Interviewer: The site is on an outer membrane β-barrel domain protein from Flavobacteriaceae, where aromatic and aliphatic side chains lie among charged and polar ones. How does a nanobody cover the greasy parts without stranding a charge?

The target sequence is: MKIFTIILFFTSLSYSQITKNNWLVGGSGNFKTTKTEKLSDGTKPYDDRTIFSFSPNVGYFFYDKLAGGISLSYTYDNIYNQKYQYFGVGPFVRYYFLKTDKQINLFFQGNYYYYQGGGKTQDGNDTGKFHNNGYGFKAGTSVFLNSSVAIELTLDYISNKLNSEFKENTIMAGIGFQIHLEK

The starting nanobody is: QVQLVESGGGSVQAGGSLRLSCAASGSTFPIIAAAWFRQAPGKGREGVAVIAGRPYVTDAVKGRFTISQDNAKNTLYLQMNSLKPEDTAMYYCAAIGLFQSGRGGFDPSDYHYWGQGTQVTVSS

The predicted pose of the binder on its target:
């Protein structure tokens, strides 16, 4: 039967999206809210802190399961009713732990970021420009929907340098997608 | 690298008014919260007023003290009216930067940057 033969050919496709020479093009987002302090009289002077990030990326598999590339980032941070935006760029390295033929895989990623940003006070006045740097780690699971597209769920750790003595560390949950381009 | 410099302290009779100023300079990232603290002789440092988007004062000074800031956020003010002898203290300006973990309340341990203080003395 010709129809059954065609169906069998489609079911024989293998998962090889993380092999050497493939490309990784996608993006991820994370969202976090943090409760702000209540005063001793029970009043809550400020809204909860909200952080939203979106990070597109392009990577290349130099070896099976090992990719490196560049990511951009945009971060919105609403703290004490003041709004800040940061734009970042930096390299990343990603490694997948399971075999190349798995539909569900685990990965770990390291990032370095250089950020520039600015903000506005509650009254709409500019806070001026600033720059910073940081690094991050991402642990996640990739769920391959087909030979090209994966969805990811992650836990993201970000460490931003404040000055020589102080750093800010943040943990956020993330979701993303990756388009794997085979060569 | 952030420097906070207080001014406007002095001596005044009970019922009088003073206006404290705090000038900030040298920050490489935004100051997101600022506050006035005070320390009377033999006492711990206590919060008086905080501004982080919106101003708040403690119950001890509610209705008498007002915290405000310049539109450019380079100068913090504390307007002190109806002063009492119990308001006598060294007054300190404090601040939190954007990438610091402080919560912008009345806990001194949340504030990273501090001024050297200005003395306020209220005579009966």
């Amino acid at each position: 039967m010709k129809i059954f033969t065609i169906i069998l050919f489609f079911t024989s496709l293998s998962y090889s999206q993380i092999t050497k020479n493939n490309w990784l093009v996608g993006g991820s987002g994370n969202f976090k809210t943090t409760k702000t302090e209540k005063l001793s009289d029970g009043t809550k002077p400020y809204d909860d802190r909200t952080i939203f990030s979106f990070s597109p990326n392009v990577g290349y598999f130099f070896y099976d399961k090992l990719a490196g590339g560049i990511s951009l980032s945009y971060t919105y941070d609403n703290i004490y009713n003041q709004k800040y935006q940061y734009f970042g760029v930096g390299p990343f390295v990603r490694y997948y732990f399971l075999k190349t033929d798995k539909q569900i895989n685990l990965f770990f990623q390291g990032n370095y970021y250089y950020y520039q940003g600015g903000g506005k006070t509650q009254d709409g006045n500019d806070t001026g420009k600033f720059h910073n740097n940081g690094y991050g780690f991402k642990a996640g699971t990739s769920v391959f929907l087909n030979s090209s597209v994966a969805i990811e769920l992650t836990l993201d750790y970000i460490s931003n340098k404040l000055n020589s003595e102080f750093k800010e560390n943040t943990i956020m949950a993330g979701i993303g997608f990756q388009i794997h381009l085979e060569k | 690298q952030v420097q906070l410099v207080e001014s406007g302290g002095g001596s005044v009779q009970a019922g009088g008014s003073l206006r404290l100023s705090c000038a900030a300079s040298g920050s490489t990232f935004p100051i997101i919260a600022a506050a006035w603290f005070r320390q009377a002789p033999g006492k711990g440092r206590e919060g008086v007023a905080v501004i982080a988007g919106r101003p708040y004062v403690t119950d001890a000074v509610k209705g008498r003290f007002t915290i405000s800031q310049d539109n450019a956020k380079n100068t913090l003010y504390l307007q002190m009216n109806s002063l009492k002898p119990e308001d006598t203290a060294m007054y300190y300006c404090a601040a939190i930067g954007l990438f610091q973990s402080g919560r912008g309340g009345f806990d001194p341990s949340d504030y990273h940057y501090w001024g050297q203080g200005t003395q306020v003395t209220v005579s009966s």

Designer: It has to match both shape and polarity. All structures and outcomes here are computed predictions, with nothing measured. Numbering runs sequentially along each chain, without an antibody scheme. Each step mutates the nanobody and is compared with the parent, the best design so far.

Interviewer: Take p.Tyr56Asn with p.Leu98Glu. In CDR2, Tyr56 rests on target Leu39 and Pro45; in CDR3, Leu98 lies against target Tyr84, Tyr86 and Phe130. Is the variant expected to keep, gain or lose binding?

Designer: It is likely to lose a great deal, so the parent stays. No reliable pose emerges. A carboxylate among aromatic rings is plausibly costly, but the loss of Tyr56's ring could matter too.

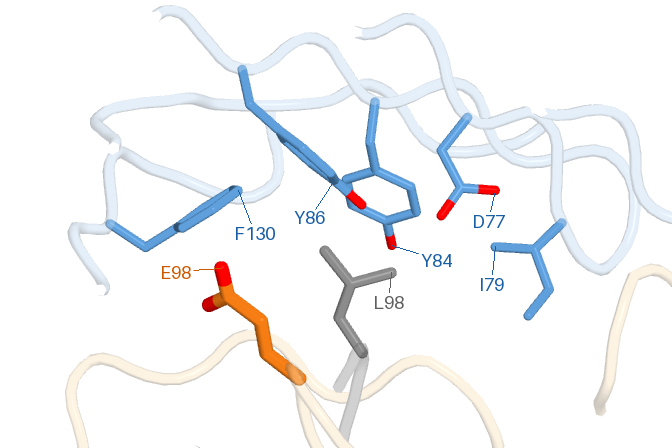
Here p.Leu98Glu is laid onto the parent's pose near target Tyr84, Tyr86 and Phe130, with the old side chain gray, the new one orange and target residues blue. Only one of the repeated predictions is pictured each time, with dashes for its possible hydrogen bonds; a bond that most other predictions lack is treated as absent in the text.

Interviewer: Consider p.Pro30Gly, p.Leu98His and p.Gly104Lys. Pro30 in CDR1 contacts target Tyr84, Thr127 and Phe130, beside Leu98, while Gly104's backbone in CDR3 hydrogen-bonds to target Tyr80. Is the effect enhancing, neutral or detrimental?

Designer: Detrimental to predicted affinity, and the set is dropped. The pose is uncertain. A looser CDR1, a more polar residue 98 or crowding at 104 could each be responsible.

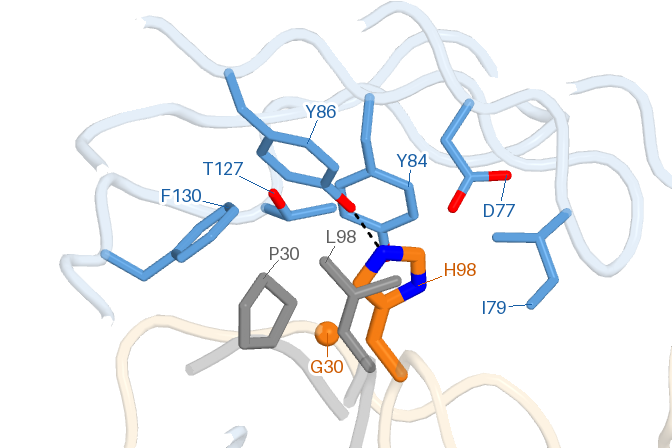
The mutations p.Leu98His and p.Pro30Gly are shown with target Tyr84, Tyr86, Thr127 and Phe130.

Interviewer: Gly105 in CDR3 only grazes target Glu37. Would p.Gly105Val hurt the grip?

Designer: No, it is predicted to improve it, and this becomes the parent. Val105 nestles against target Tyr46 and Tyr80, and its backbone hydrogen-bonds to Glu37. Neighboring Phe106 gains contacts too, although Arg54 and Gly102 give up backbone bonds to the target. Valine probably fills a vacant space and steadies the loop.

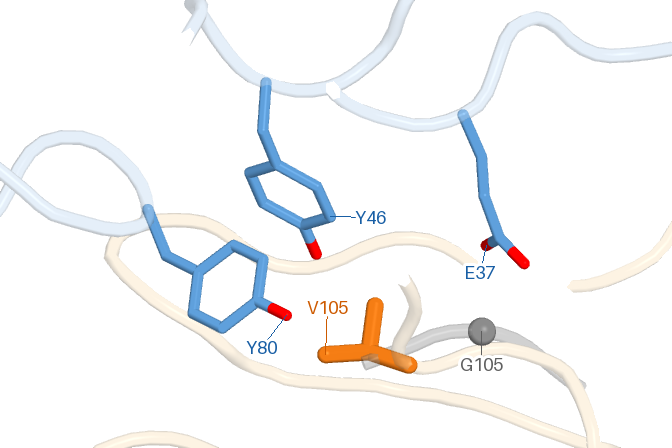
The mutation p.Gly105Val is shown with target Glu37, Tyr46 and Tyr80.

Interviewer: Ile32 in CDR1 contacts target Ile79, Tyr80 and Tyr84, with a backbone bond to Gln82. Arg103 in CDR3 now just skims target Thr34 through Glu37, and Tyr80. Assess whether p.Ile32Val with p.Arg103Ala damages binding.

Designer: It doesn't; modelled binding improves, and both are carried forward. Val32 keeps the same partners, while Ala103 sits on target Thr36 and bonds backbone to backbone with Glu37. Shedding a long side chain may let CDR3 settle closer, but either mutation could supply the gain.

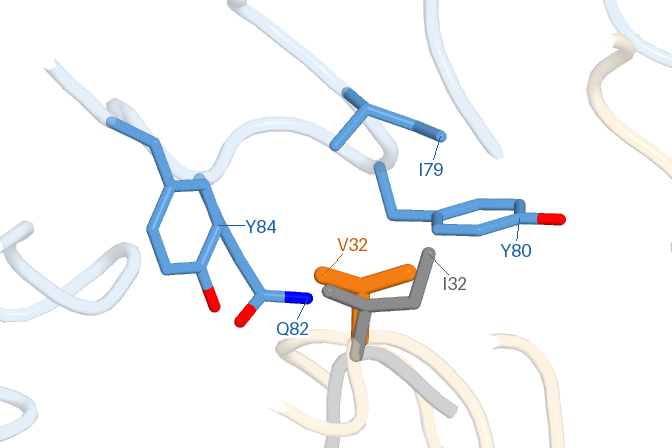
The mutation p.Ile32Val is shown with target Ile79, Tyr80, Gln82 and Tyr84.

Interviewer: Val105 now touches target Glu37, Leu39 and Tyr46 and keeps its backbone bond. Imagine a nanobody differing from the parent only by p.Val105Gly. How would its affinity compare?

Designer: Predicted affinity is much lower, so valine stays. Glycine loses the packing and the bond, and hardly reaches target Glu37. This supports the idea that the side chain helps hold the backbone in place.

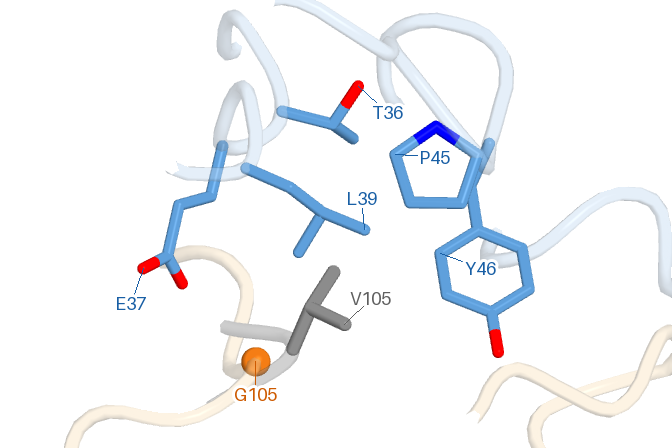
The mutation p.Val105Gly is shown with target Glu37, Leu39, Pro45 and Tyr46.

Interviewer: Phe29 in CDR1 meets target Phe130, Asn132 and Leu162; Tyr56 meets target Leu39, Thr43 and Pro45; His112 in CDR3 meets target Leu162 and Phe166. With p.Phe29Leu, p.Tyr56Phe and p.His112Leu, is binding expected to hold, rise or fall?

Designer: It is likely to rise, giving a new parent with all three. Leu29 retains target Asn132 and Leu162, Phe56 retains Leu39 and Pro45, and Leu112 keeps both partners. Contacts do not expand, so they explain little. Removing polar groups from greasy surroundings at 56 and 112 may help, though no mutation is isolated.

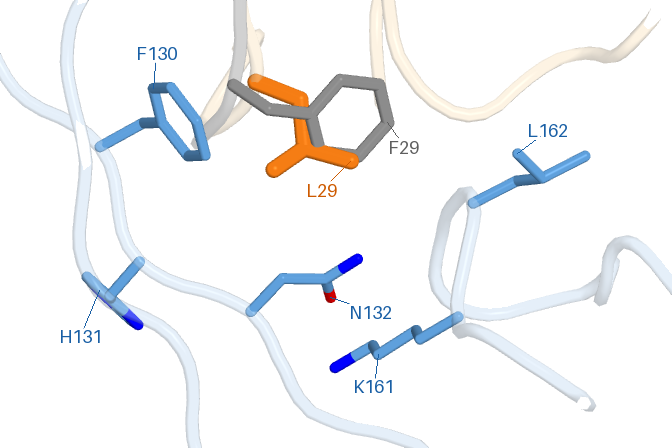
The mutation p.Phe29Leu is shown with target Phe130, Asn132 and Leu162.

Interviewer: Pro30 lies on target Tyr84 and Phe130, and Asp107 in CDR3 brushes target Glu37. How would you classify p.Pro30Asp with p.Asp107Asn?

Designer: Strongly detrimental in the prediction, and neither is kept. There is no dependable pose. Aspartate would put a charge against aromatic rings and, like glycine earlier, remove proline's rigidity, but the change at 107 may contribute.

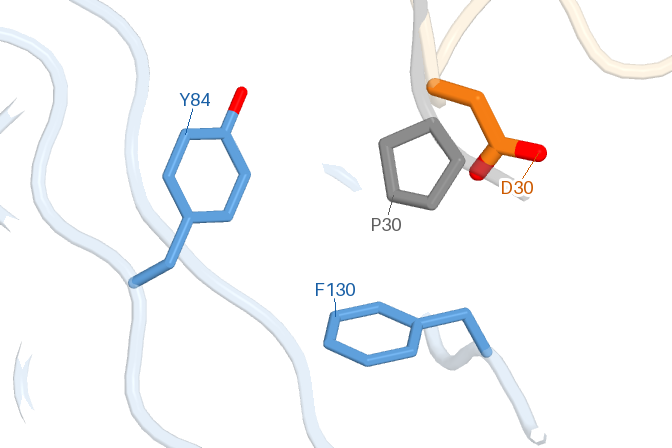
The mutation p.Pro30Asp is shown with target Tyr84 and Phe130.

Interviewer: Ala33 in CDR1 touches target Tyr80. Would p.Ala33Val, together with p.Asp107Leu at that marginal contact with target Glu37, weaken the hold?

Designer: Yes, it is predicted to weaken it greatly, so the parent stands. Val33 still touches target Tyr80, but Val32 no longer does, and Leu107 finds no lasting partner. New salt bridges elsewhere do not compensate. Position 33 may be cramped, or Asp107 may support the loop, since both variants replacing it fare badly.

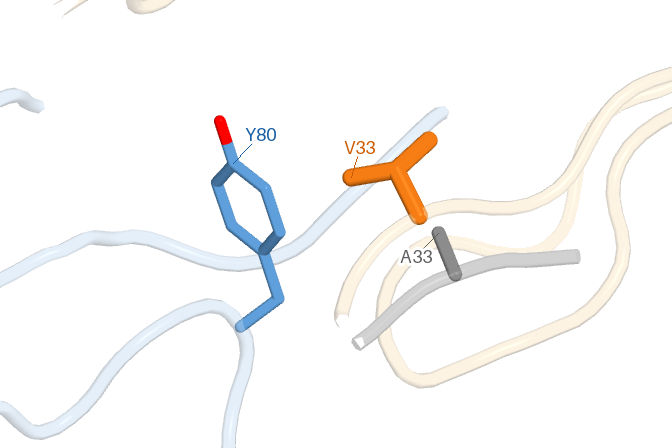
The mutation p.Ala33Val is shown with target Tyr80.

Interviewer: Gly97 in CDR3 has no consistent contact with the target. Does p.Gly97Thr damage binding?

Designer: It doesn't; computed binding is about level, and the parent is retained. Thr97 just reaches target Leu162. Elsewhere, modest packing gains may offset losses such as Ala103's backbone bond to target Glu37.

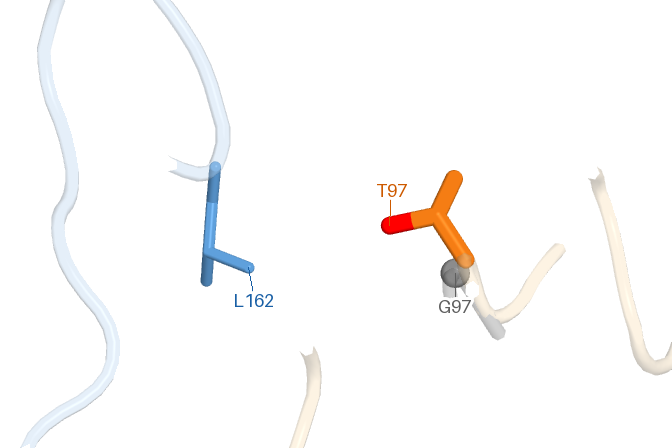
The mutation p.Gly97Thr is shown with target Leu162.

Interviewer: Thr28 in CDR1 grazes target Phe130 and His131, and Gly53 in CDR2 grazes target Tyr80, Gln82 and Gln122. Ala103 has its hold on target Thr36 and Glu37. How would a version with p.Thr28Leu, p.Gly53Glu and p.Ala103Tyr compare?

Designer: Its predicted affinity is far lower, and it is set aside. No trustworthy pose is found. All three add bulk, so crowding is plausible, but I cannot say where.

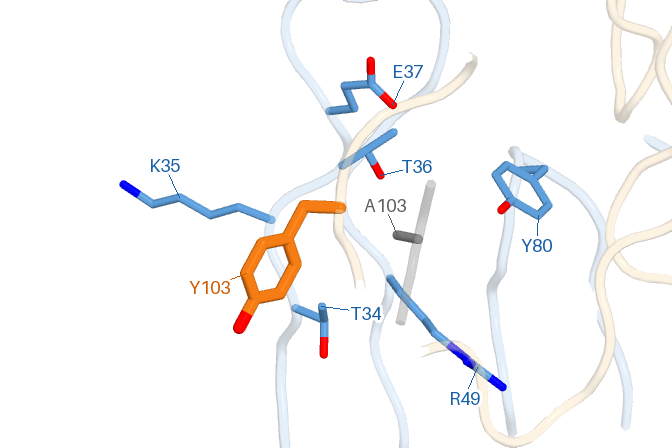
Here p.Ala103Tyr is laid onto the parent's pose near target Thr34, Lys35, Thr36 and Glu37.

Interviewer: Thr28 is still at the edge of target Phe130 and His131, and Phe56 covers target Leu39 and Pro45. Should p.Thr28Val with p.Phe56Glu keep, gain or lose binding?

Designer: It is likely to lose heavily, leaving the parent unchanged. The pose is unresolved. Glutamate, like asparagine earlier, is probably a poor cover for that nonpolar patch, though both variants replacing Thr28 also lose.

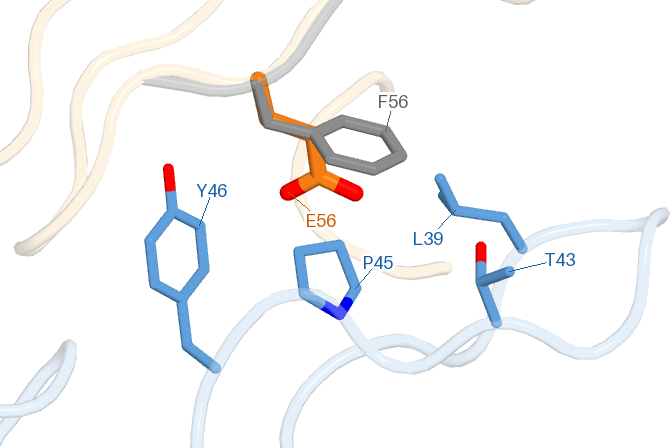
Here p.Phe56Glu is laid onto the parent's pose near target Leu39, Thr43, Pro45 and Tyr46.

Interviewer: Val32 sits among target Ile79, Tyr80 and Tyr84, and Phe99 in CDR3 spans target Tyr86, Phe130, Asn132 and Asn160. Is p.Val32Ile with p.Phe99Met enhancing, neutral or detrimental?

Designer: Detrimental, by the prediction, and both are discarded. Ile32 keeps valine's contacts, while Met99 loses target Phe130. A flexible chain may cover this aromatic surface less well than a ring, although isoleucine could share the blame.

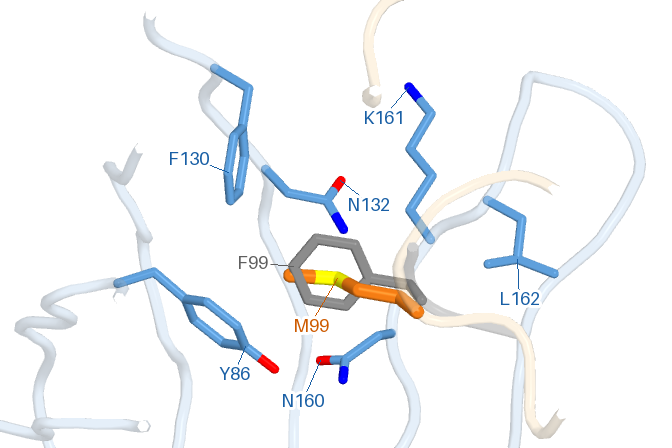
The mutation p.Phe99Met is shown with target Tyr86, Phe130, Asn132 and Asn160.

Interviewer: Would p.Val32Leu alone, at that same spot beside target Ile79, Tyr80 and Tyr84, hurt the grip?

Designer: Yes, modelled binding weakens sharply, so valine remains. Leu32 has the same partners and the same backbone bond to target Gln82, so its own contacts don't explain this. Val50 loses target Tyr46 and Leu98 loses a backbone bond to target Arg49, suggesting that the larger side chain shifts the fit.

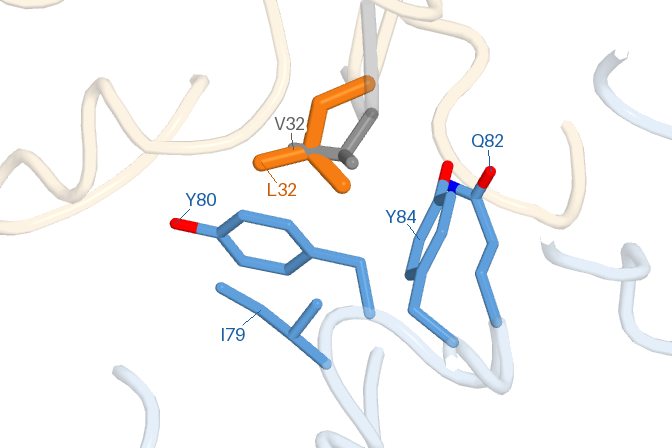
The mutation p.Val32Leu is shown with target Ile79, Tyr80, Gln82 and Tyr84.

Interviewer: Besides that bond to target Arg49, Leu98 touches target Tyr84 and Phe130, and Val32 has its usual neighbors. Assess whether p.Val32Ile with p.Leu98Pro harms binding.

Designer: It does; predicted binding suffers badly, and the pair is rejected. Ile32 preserves its contacts, but Pro98 keeps only target Phe130, and Pro30 slips off target Tyr84. Proline may distort CDR3 and cover the rings poorly, though its effect is not separated from isoleucine's.

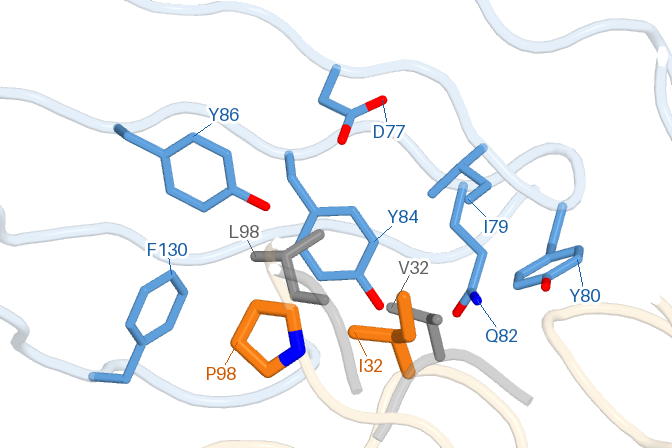
The mutations p.Val32Ile and p.Leu98Pro are shown with target Ile79, Tyr80, Tyr84 and Phe130.

Interviewer: Asp59 in CDR2 lies near the like charge of target Asp41. Phe99 rests on target Tyr86 and Phe130, and Ala103 on target Thr36. Imagine p.Asp59Phe, p.Phe99Leu and p.Ala103Ser together. Where would affinity stand?

Designer: Far below the parent's in the prediction, so none is adopted. No convincing pose results. Losing the ring at 99 would fit the methionine result, but any benefit of removing the repulsion is hidden.

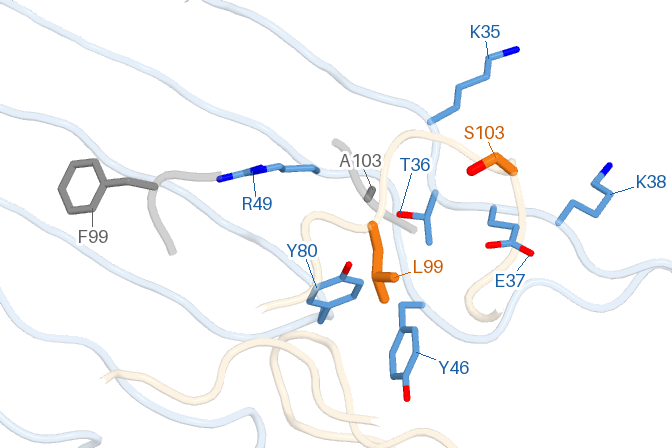
Here p.Phe99Leu and p.Ala103Ser are laid onto the parent's pose, with target Thr36, Glu37, Arg49 and Tyr80 drawn.

Interviewer: Phe106 in CDR3 touches target Leu39 and bonds through its backbone to Glu37, while Leu112 lies on target Leu162 and Phe166. Is p.Phe106Tyr with p.Leu112Ile expected to keep, gain or lose binding?

Designer: It is likely to lose, and the parent stays. Tyr106 retains target Leu39, but both it and Ala103 lose their backbone bonds to Glu37. Ile112 leaves target Phe166 and scarcely meets Leu162. The added hydroxyl or the altered branching could be responsible.

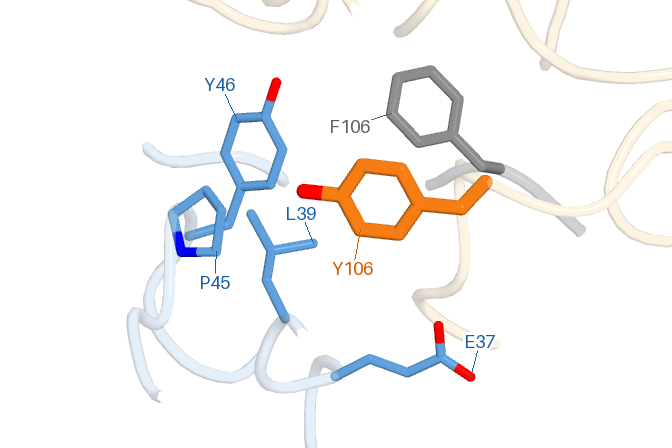
The mutation p.Phe106Tyr is shown with target Glu37, Leu39, Pro45 and Tyr46.

Interviewer: Which design is best overall?

Designer: The one carrying p.Phe29Leu, p.Ile32Val, p.Tyr56Phe, p.Arg103Ala, p.Gly105Val and p.His112Leu. It is predicted to bind far better than the start, with a confidently modelled interface.

Its sequence is: QVQLVESGGGSVQAGGSLRLSCAASGSTLPIVAAAWFRQAPGKGREGVAVIAGRPFVTDAVKGRFTISQDNAKNTLYLQMNSLKPEDTAMYYCAAIGLFQSGAGVFDPSDYLYWGQGTQVTVSS

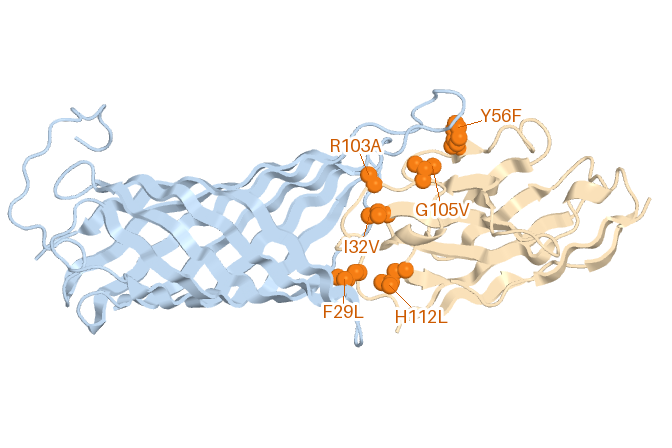
The final complex is shown with the target pale blue, the nanobody pale orange and the side chains that differ from the start as orange spheres.

Interviewer: What does this target want from a binder?

Designer: The predictions favor closely fitted nonpolar side chains, backed by backbone hydrogen bonds to target Glu37, Tyr46, Arg49, Tyr80 and Gln82. The clearest evidence is for valine at nanobody position 105, against target Tyr46, and valine over leucine at 32, beside target Ile79, Tyr80 and Tyr84.

The other preferences rest on combined mutations and are less certain. They favor Pro30, Leu98 and Phe99 over the target's Tyr84, Tyr86 and Phe130 patch, Phe56 and Phe106 on target Leu39, and Leu29 and Leu112 around target Leu162. Alanine appears to suit 33 and 103.

They argue against charged or polar replacements at 30, 56 and 98, proline at 98, glycine at 105 and extra bulk at 32. Even a conservative swap that keeps the same neighbors can cost much of the predicted affinity.